# Designing a minibinder for ribosomal protein bS16

The target is the bacterial small ribosomal subunit protein bS16.

Target sequence: MAVKLRLRRLGRKKRPFYRIIATDSRAPRDGRFIEEIGHYNPLTHPETVSVQEDRALYWLGVGATPSKTVRNILSRQGIILKFDLKKQGVAEEKITEELRKWEVLQIERAKRLEAKKESERERRKKAKQESAKAETAGEVEKTAAAQPETAVKSETPAEKPEAPAAETSDENK

Starting binder sequence: DSEFEYEFYRFMERYQFIYEALLEDGDYTREEIIEFMLEDFLSLYKNYDREYVEEKIKKVLRR

A model of the two together, with the target as the first chain:
Amino acid sequence: MAVKLRLRRLGRKKRPFYRIIATDSRAPRDGRFIEEIGHYNPLTHPETVSVQEDRALYWLGVGATPSKTVRNILSRQGIILKFDLKKQGVAEEKITEELRKWEVLQIERAKRLEAKKESERERRKKAKQESAKAETAGEVEKTAAAQPETAVKSETPAEKPEAPAAETSDENK
Amino acid sequence: DSEFEYEFYRFMERYQFIYEALLEDGDYTREEIIEFMLEDFLSLYKNYDREYVEEKIKKVLRR
């Protein structure tokens, strides 16, 4: 019997989330499953991920194959790292330290990603605003054809380079 | 309508990961996954026309 770890969508009345299940690889998509080991809700802010780590480690240990979606979720929860370290025979104290280092890196990555998205949104707002002003000025210029307004506003950069985060990104531990 | 655009694109940002991963898993068809996204969006924002939202989702997901 080959076991897979999969996401399963519940019916419309049982939303809002996906369940993470262990199931026989030969079972129909909508058939019985062996165990629910967690859930994932993309609708919440932030998204909700709940995984029973002990059950996930158990199934991985007996050779269950996670789908790509489930592997990504387990990886983001640090469960894949923990499993790999345990399988290598790494001491528990070092596993704990590696997980702490990994968690710090995930927090820093999330902060940089959110800051980058916010910066991109601000640049797009400014570019759109400057574009609208340029069009309005062009329409006024058309109306007052004797006054060509040179396009000082069109020299505004559409996008600014991302700020150099090199000095703050590192944290190479 | 500007609040709709903001909420819609934030929703798409969050859901894009799960859409791509589910599509690669192969357990659900693209159409089924789009239906899930549509159901989830309308569970949050009930005042919008279903067909309009569906077409916007499809437009964002086209490559």

Every structure and binding outcome here is a prediction from a modelled interface, not a measurement.

## Design 1

Q: Is the starting binder improved by D40E?

A: It appears not; predicted binding worsens. On the binder's second helix, D40 forms a salt bridge with target R9 and rests against target L43. Glutamate keeps both contacts and reaches target F17, but the binder shifts, and its A21 and D25 lose hydrogen bonds around target K68 and T69. The extra length probably pushes the binder out of register. The starting binder remains the parent sequence, on which replacements are made.

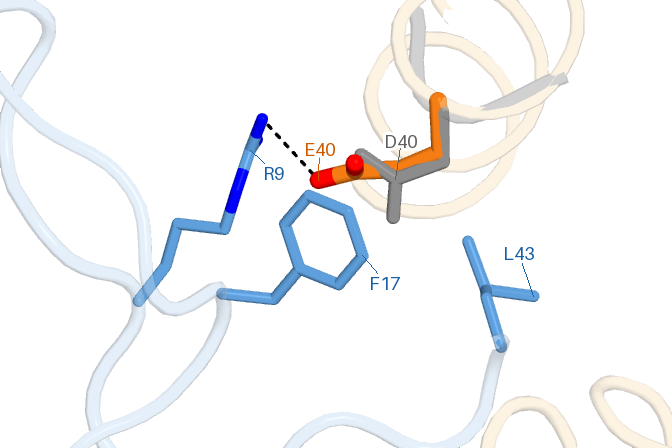
D40E, with the old binder laid onto the new pose, shows the old side chain in gray, the new in orange, and target R9, F17 and L43 in blue. In every panel, a dashed line is a polar contact in that particular model; only those that persist from model to model count as bonds in the text.

## Design 2

Q: How does the variant with F11G, E13L and F36L stack up against the parent sequence?

A: Far behind it in predicted binding. In the parent sequence, F11 touches target L43, E13 pairs with target R121, and F36 lies against target R9 and Y18. The variant cannot be placed reliably on the target. Lost aromatic surface, lost charge and a helix-weakening glycine could each contribute.

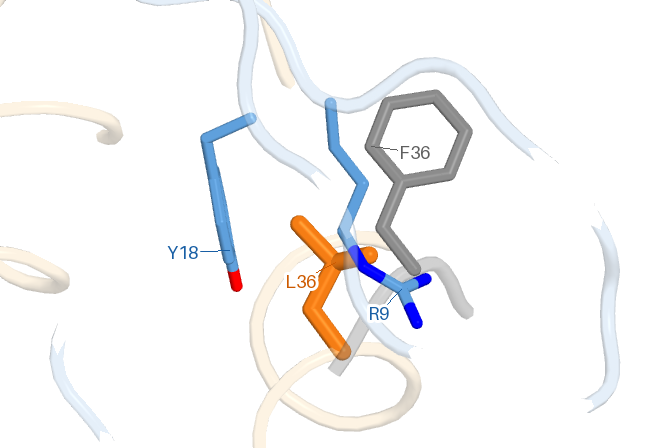
F36L is shown with target R9 and Y18.

## Design 3

Q: Does E3L disrupt the binder's association with the target?

A: No, predicted association is essentially unaffected. Neither glutamate nor leucine makes lasting target contact from this early position in the first helix, which may explain why the charge is dispensable. The replacement is not kept.

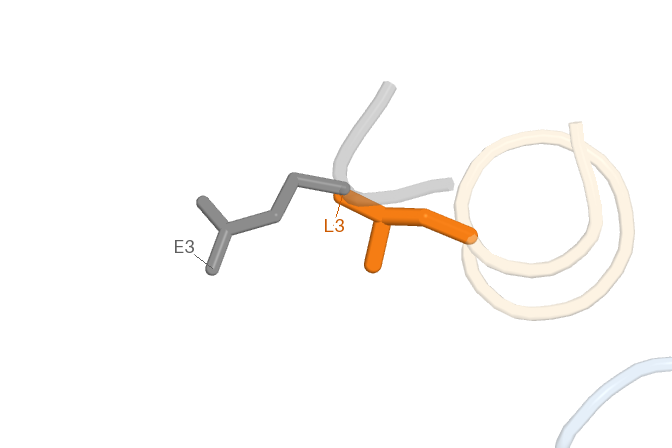
E3L has no target residue near enough to be drawn.

## Design 4

Q: Tighter or looser binding after F17L, D25E and F36Y?

A: Looser, by prediction. Binder D25 hydrogen-bonds to target S67 and T69 and the backbone of K68 and T69; the longer glutamate abandons these for a salt bridge with target R6. Binder L17 trades packing against target N72 and R76 for a backbone hydrogen bond to T69, and binder position 36 loses target Y18. The lost aspartate network is a plausible cause, but is not isolated here.

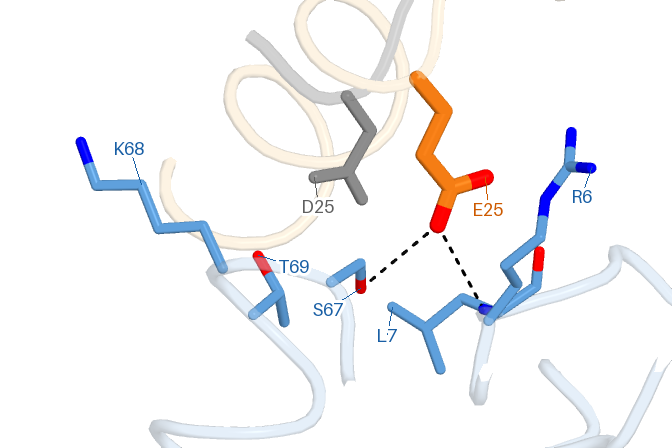
D25E is shown with target R6, S67, K68 and T69.

## Design 5

Q: Is the variant with Y15N, E24A and D40P worth pursuing for binding?

A: No, it is predicted to bind worse. Binder Y15 hydrogen-bonds to target Y18 and packs against it and P42, whereas asparagine only grazes the target. Alanine removes the salt bridge to target K68. Proline removes one to target R9 and, although it contacts target K14, P16 and L43, may distort the second helix. These effects cannot be separated.

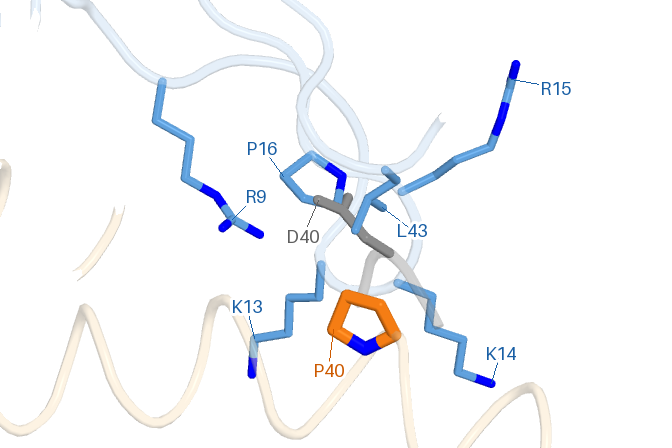
D40P is shown with target R9, K14, P16 and L43.

## Design 6

Q: Do A21D, D25E and D40I together represent an improvement in binding?

A: No, a large predicted regression. No dependable bound arrangement emerges. In the parent sequence, small A21 fits against target T69, D25 hydrogen-bonds to the same stretch, and D40 pairs with target R9. Crowding near target T69 and losing the salt bridge may both matter.

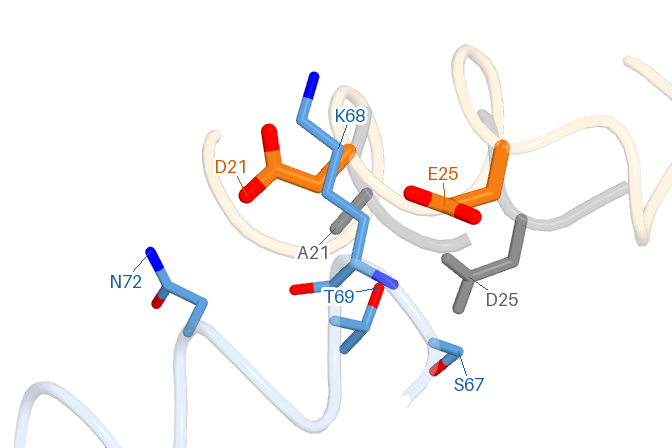
D25E and A21D are shown with target S67, K68, T69 and N72.

## Design 7

Q: Is this binder improved by D40H?

A: It appears not; modelled binding worsens. Histidine keeps contact with target L43 and adds P16, but gives up the salt bridge to target R9. The binder moves, and its Y15 loses the hydrogen bond to target Y18. Extra packing seems a poor substitute for a short, negatively charged side chain.

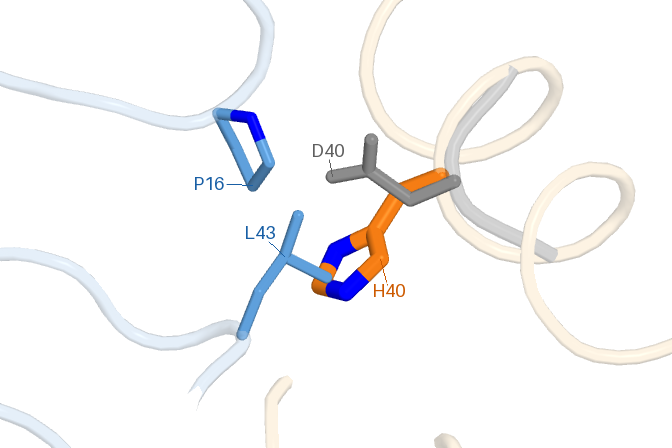
D40H is shown with target P16 and L43, the old binder laid onto the new pose.

## Design 8

Q: How does the F17Y variant stack up against the parent sequence?

A: Roughly level in predicted binding. Binder F17 leans on target N72 and R76, while tyrosine holds no persistent contact. This suggests that the phenylalanine contributes little there. The parent sequence stays.

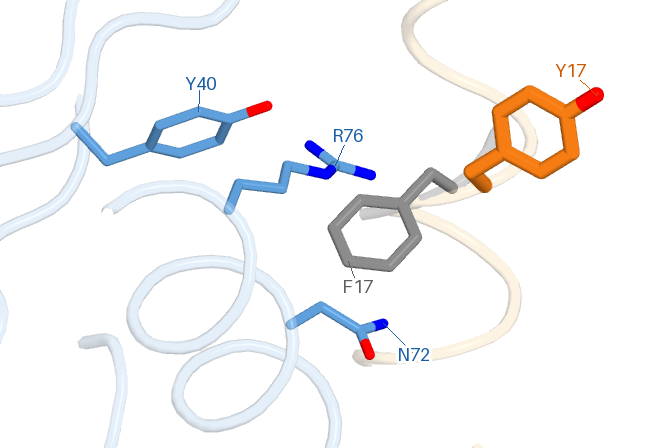
F17Y is shown with target Y40, N72 and R76.

## Design 9

Q: Does D40F disrupt the binder's association with the target?

A: Yes, predicted association is severely disrupted. The variant has no trustworthy placement, so its contacts are unknown. Phenylalanine cannot replace aspartate's salt bridge to target R9, and its ring may be too bulky beside target L43.

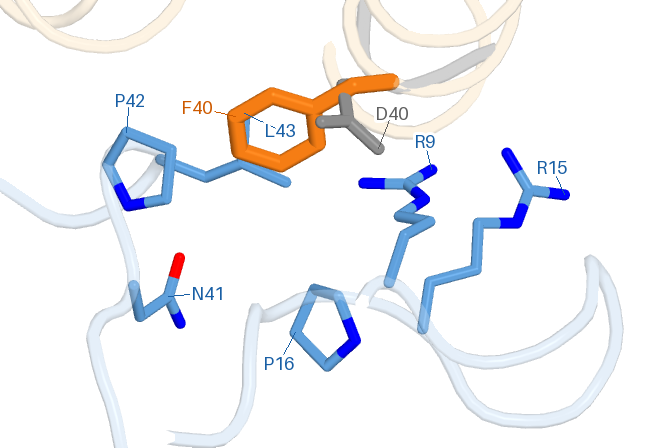
D40F, laid onto the earlier design's pose, is shown with target R9, P16, P42 and L43.

## Design 10

Q: Tighter or looser binding after D40I alone?

A: Far looser, by prediction. Again the binder finds no reliable position, so this replacement alone could account for design 6. Isoleucine is branched and cannot pair with target R9. Since glutamate also falls short, the site seems to need both aspartate's charge and its short reach.

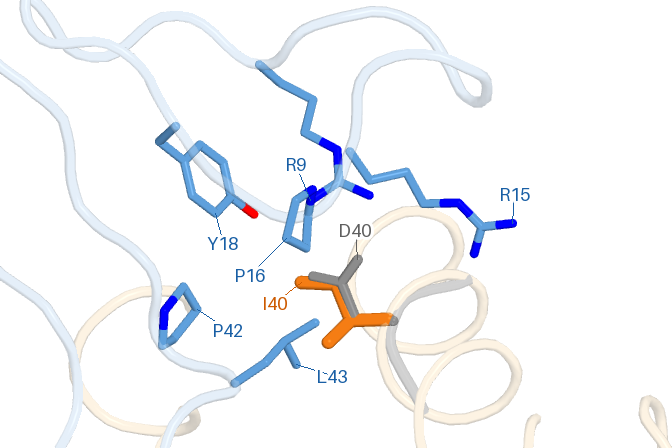
D40I, laid onto the earlier design's pose, is shown with target R9, P16, Y18 and L43.

## Design 11

Q: Is the I18L variant worth pursuing for binding?

A: Yes, it is predicted to bind better. On the first helix, I18 contacts target L7 and Y40; leucine instead nestles among target Y18, Y40 and P42. Binder D25 also gains packing against target S67 and T69. Moving the branch point away from the backbone probably suits this ring-lined patch. I18L joins the parent sequence.

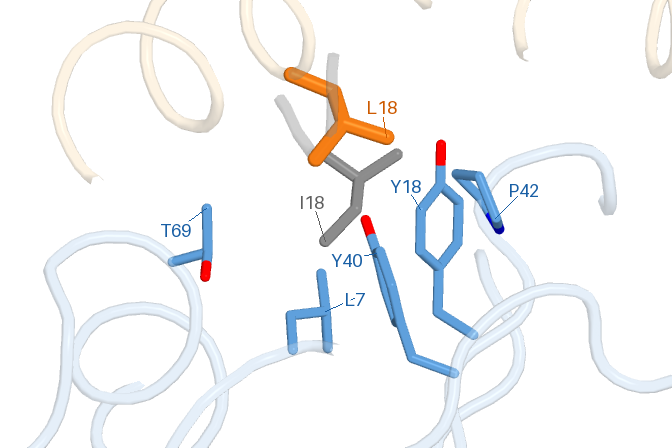
I18L is shown with target L7, Y18, Y40 and P42.

## Design 12

Q: Does the Y15F variant represent an improvement in binding?

A: Yes, a predicted improvement. Removing the hydroxyl costs a hydrogen bond to target Y18, but the ring stays against target P42 and L43. The binder shifts, bringing its Y9, R10 and E13 against target R124, R121 and K117, respectively, while a few other contacts lapse. The hydroxyl may have held the first helix in a less favorable position. Y15F is carried forward.

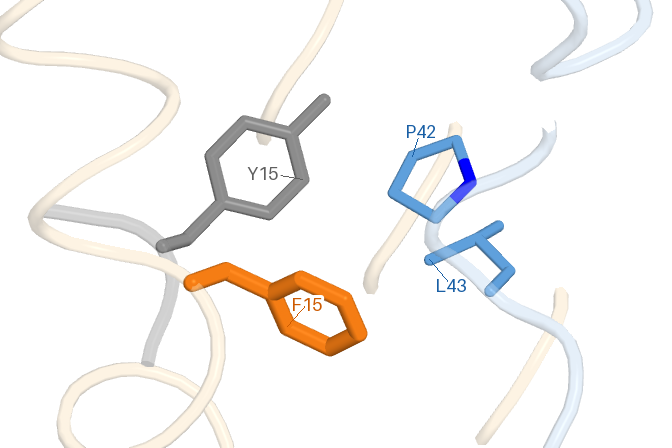
Y15F is shown with target P42 and L43, the old binder laid onto the new pose.

## Design 13

Q: Is this binder improved by L22F?

A: It appears not; predicted binding worsens. Binder L22 sits against target Y18 and T69, and phenylalanine keeps both while adding target L7. Elsewhere, some packing is gained and some lost, including that of binder D25 against target T69. The contacts do not clearly explain the decline.

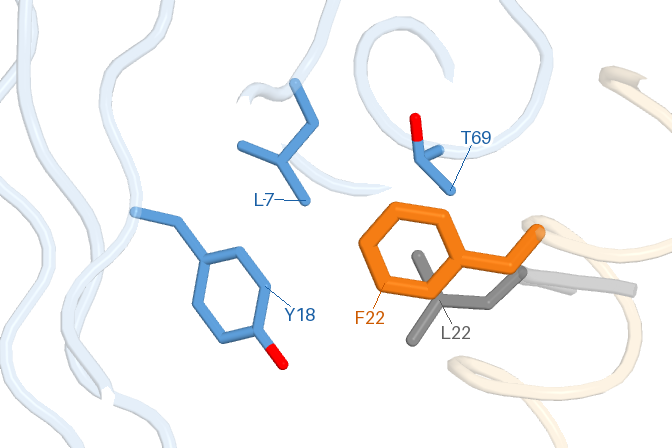
L22F is shown with target L7, Y18 and T69.

## Design 14

Q: How does the R14F variant stack up against the parent sequence?

A: Far behind it in computed binding. From the first helix, R14 donates hydrogen bonds to the backbone of the target loop at P42, L43 and T44. Phenylalanine has no side-chain donors and merely brushes target K117 as the binder shifts. The arginine probably anchors this loop.

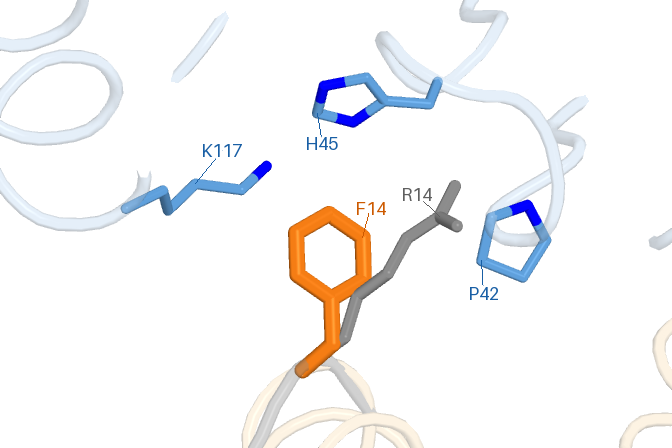
R14F is shown with target P42, H45 and K117, the old binder laid onto the new pose.

## Design 15

Q: Does D25Y disrupt the binder's association with the target?

A: Yes, modelled association is greatly weakened. Binder D25 hydrogen-bonds to target S67 and T69 and the backbone of K68 and T69, where a target helix begins. A small carboxylate suits the exposed amide groups at a helix start. Tyrosine only rests against target S67, so losing that network is the likely cause.

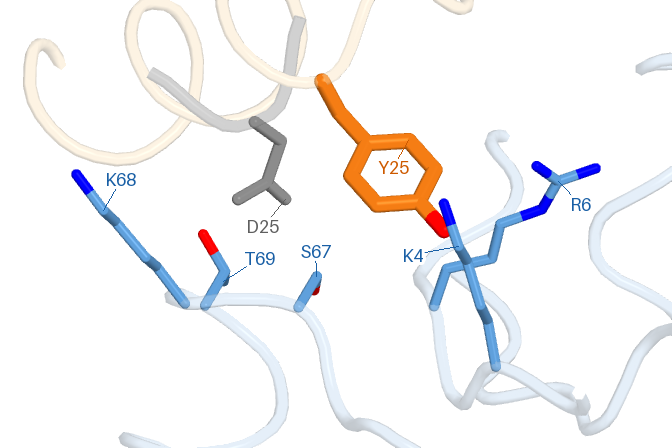
D25Y is shown with target R6, S67, K68 and T69.

## Design 16

Q: Tighter or looser binding after S43N?

A: Neither, really, in the prediction. On the second helix, S43 only skims target L43, and asparagine makes no lasting contact. Both seem to add little at this edge of the interface, and the parent sequence stays.

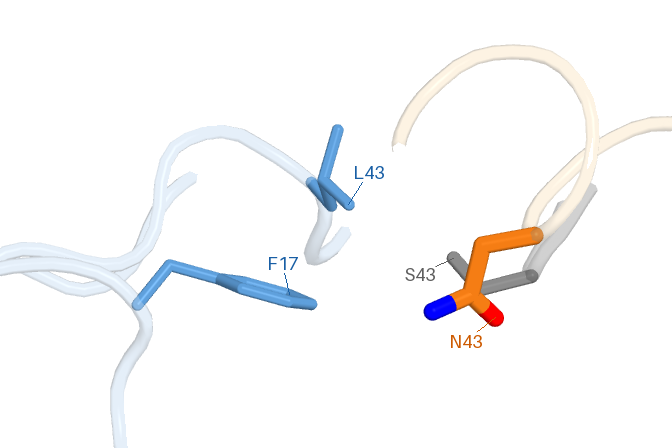
S43N is shown with target F17 and L43.

## Design 17

Q: Is the E24L variant worth pursuing for binding?

A: Not for binding, which is predicted to be about the same. Binder E24 both lies against target K68 and forms a salt bridge with it; leucine keeps only the packing. The charge pairing therefore seems dispensable. The replacement is not kept.

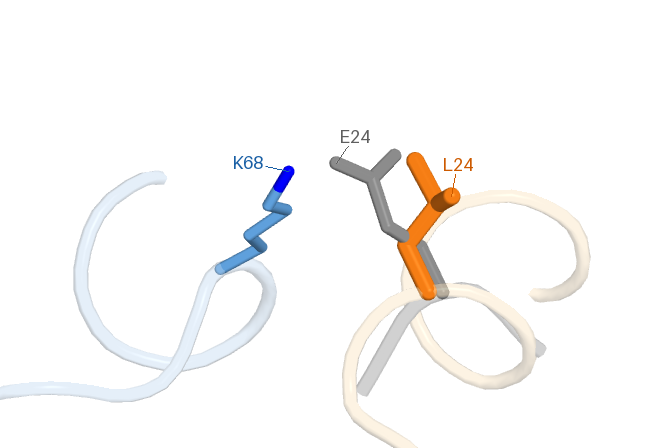
E24L is shown with target K68.

## Design 18

Q: Do F17W, S43H and E55A together represent an improvement in binding?

A: Yes, a predicted improvement. In the current parent sequence, F17 has no persistent target contact, whereas the larger tryptophan reaches target Y40, N72 and R76. Binder H43 settles against target L43, which serine hardly reaches. Position 55, on the third helix, makes no lasting contact before or after. The added ring packing plausibly helps, though no replacement can be credited alone. All three are carried forward.

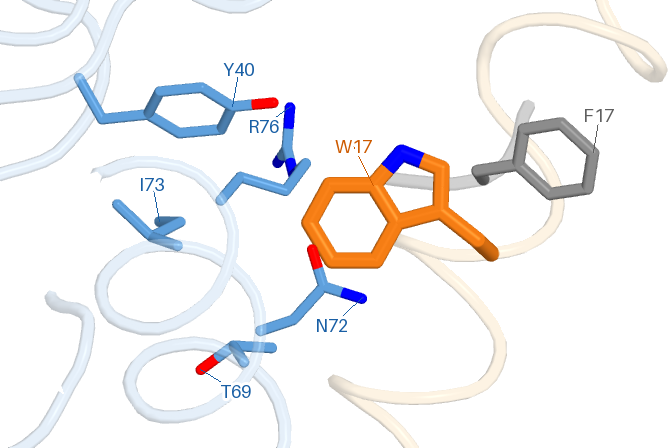
F17W is shown with target Y40, N72, I73 and R76.

## Design 19

Q: Is this binder improved by Y6F?

A: It appears not; predicted binding hardly changes. Binder Y6 only grazes target R121, and phenylalanine has no steady partner. The binder shifts, but the hydroxyl seems unimportant, and Y6 stays.

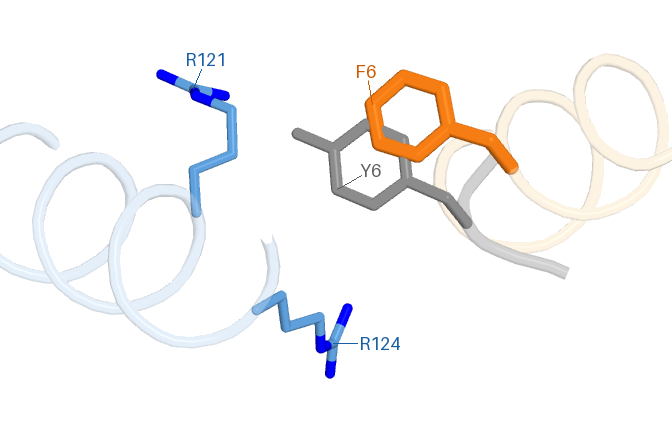
Y6F is shown with target R121 and R124.

## What this target wants from a binder

The best overall is design 18, which carries Y15F, F17W, I18L, S43H and E55A. Its interface is modelled with confidence, and it is predicted to bind far better than the starting binder.

Final binder sequence: DSEFEYEFYRFMERFQWLYEALLEDGDYTREEIIEFMLEDFLHLYKNYDREYVEAKIKKVLRR

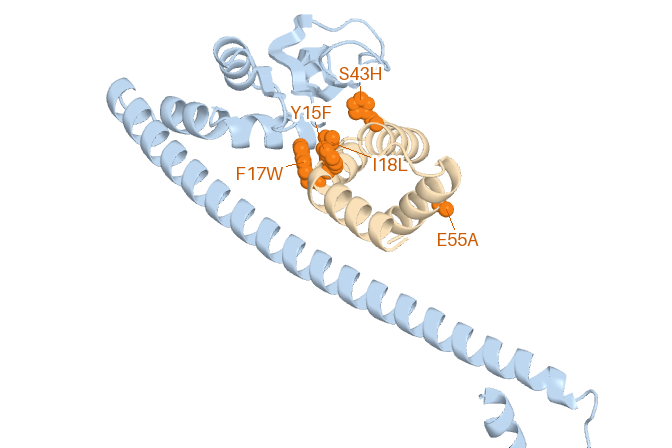
The final complex shows the target in pale blue and the binder in pale orange, with side chains that differ from the start as orange spheres.

The predictions favor three polar anchors on the binder: R14 for the target backbone around P42 and T44, D25 for target S67 through T69, and D40 for target R9. Binder D27, E32 and E39 also pair with target R6, R29 and R9, respectively, though their importance is untested.

Between the anchors, the predictions favor well-fitted nonpolar side chains: F15 against target P42 and L43, L18 among target Y18, Y40 and P42, and leucine over phenylalanine at binder position 22. Binder W17 near target Y40, N72 and R76, and H43 beside target L43, are favored as part of a set with E55A.

Binder positions 3, 6 and 24 tolerate the single replacements tried. The predictions argue against aromatic side chains at any of the three anchors, and against losing the charge or lengthening the side chain at binder position 40.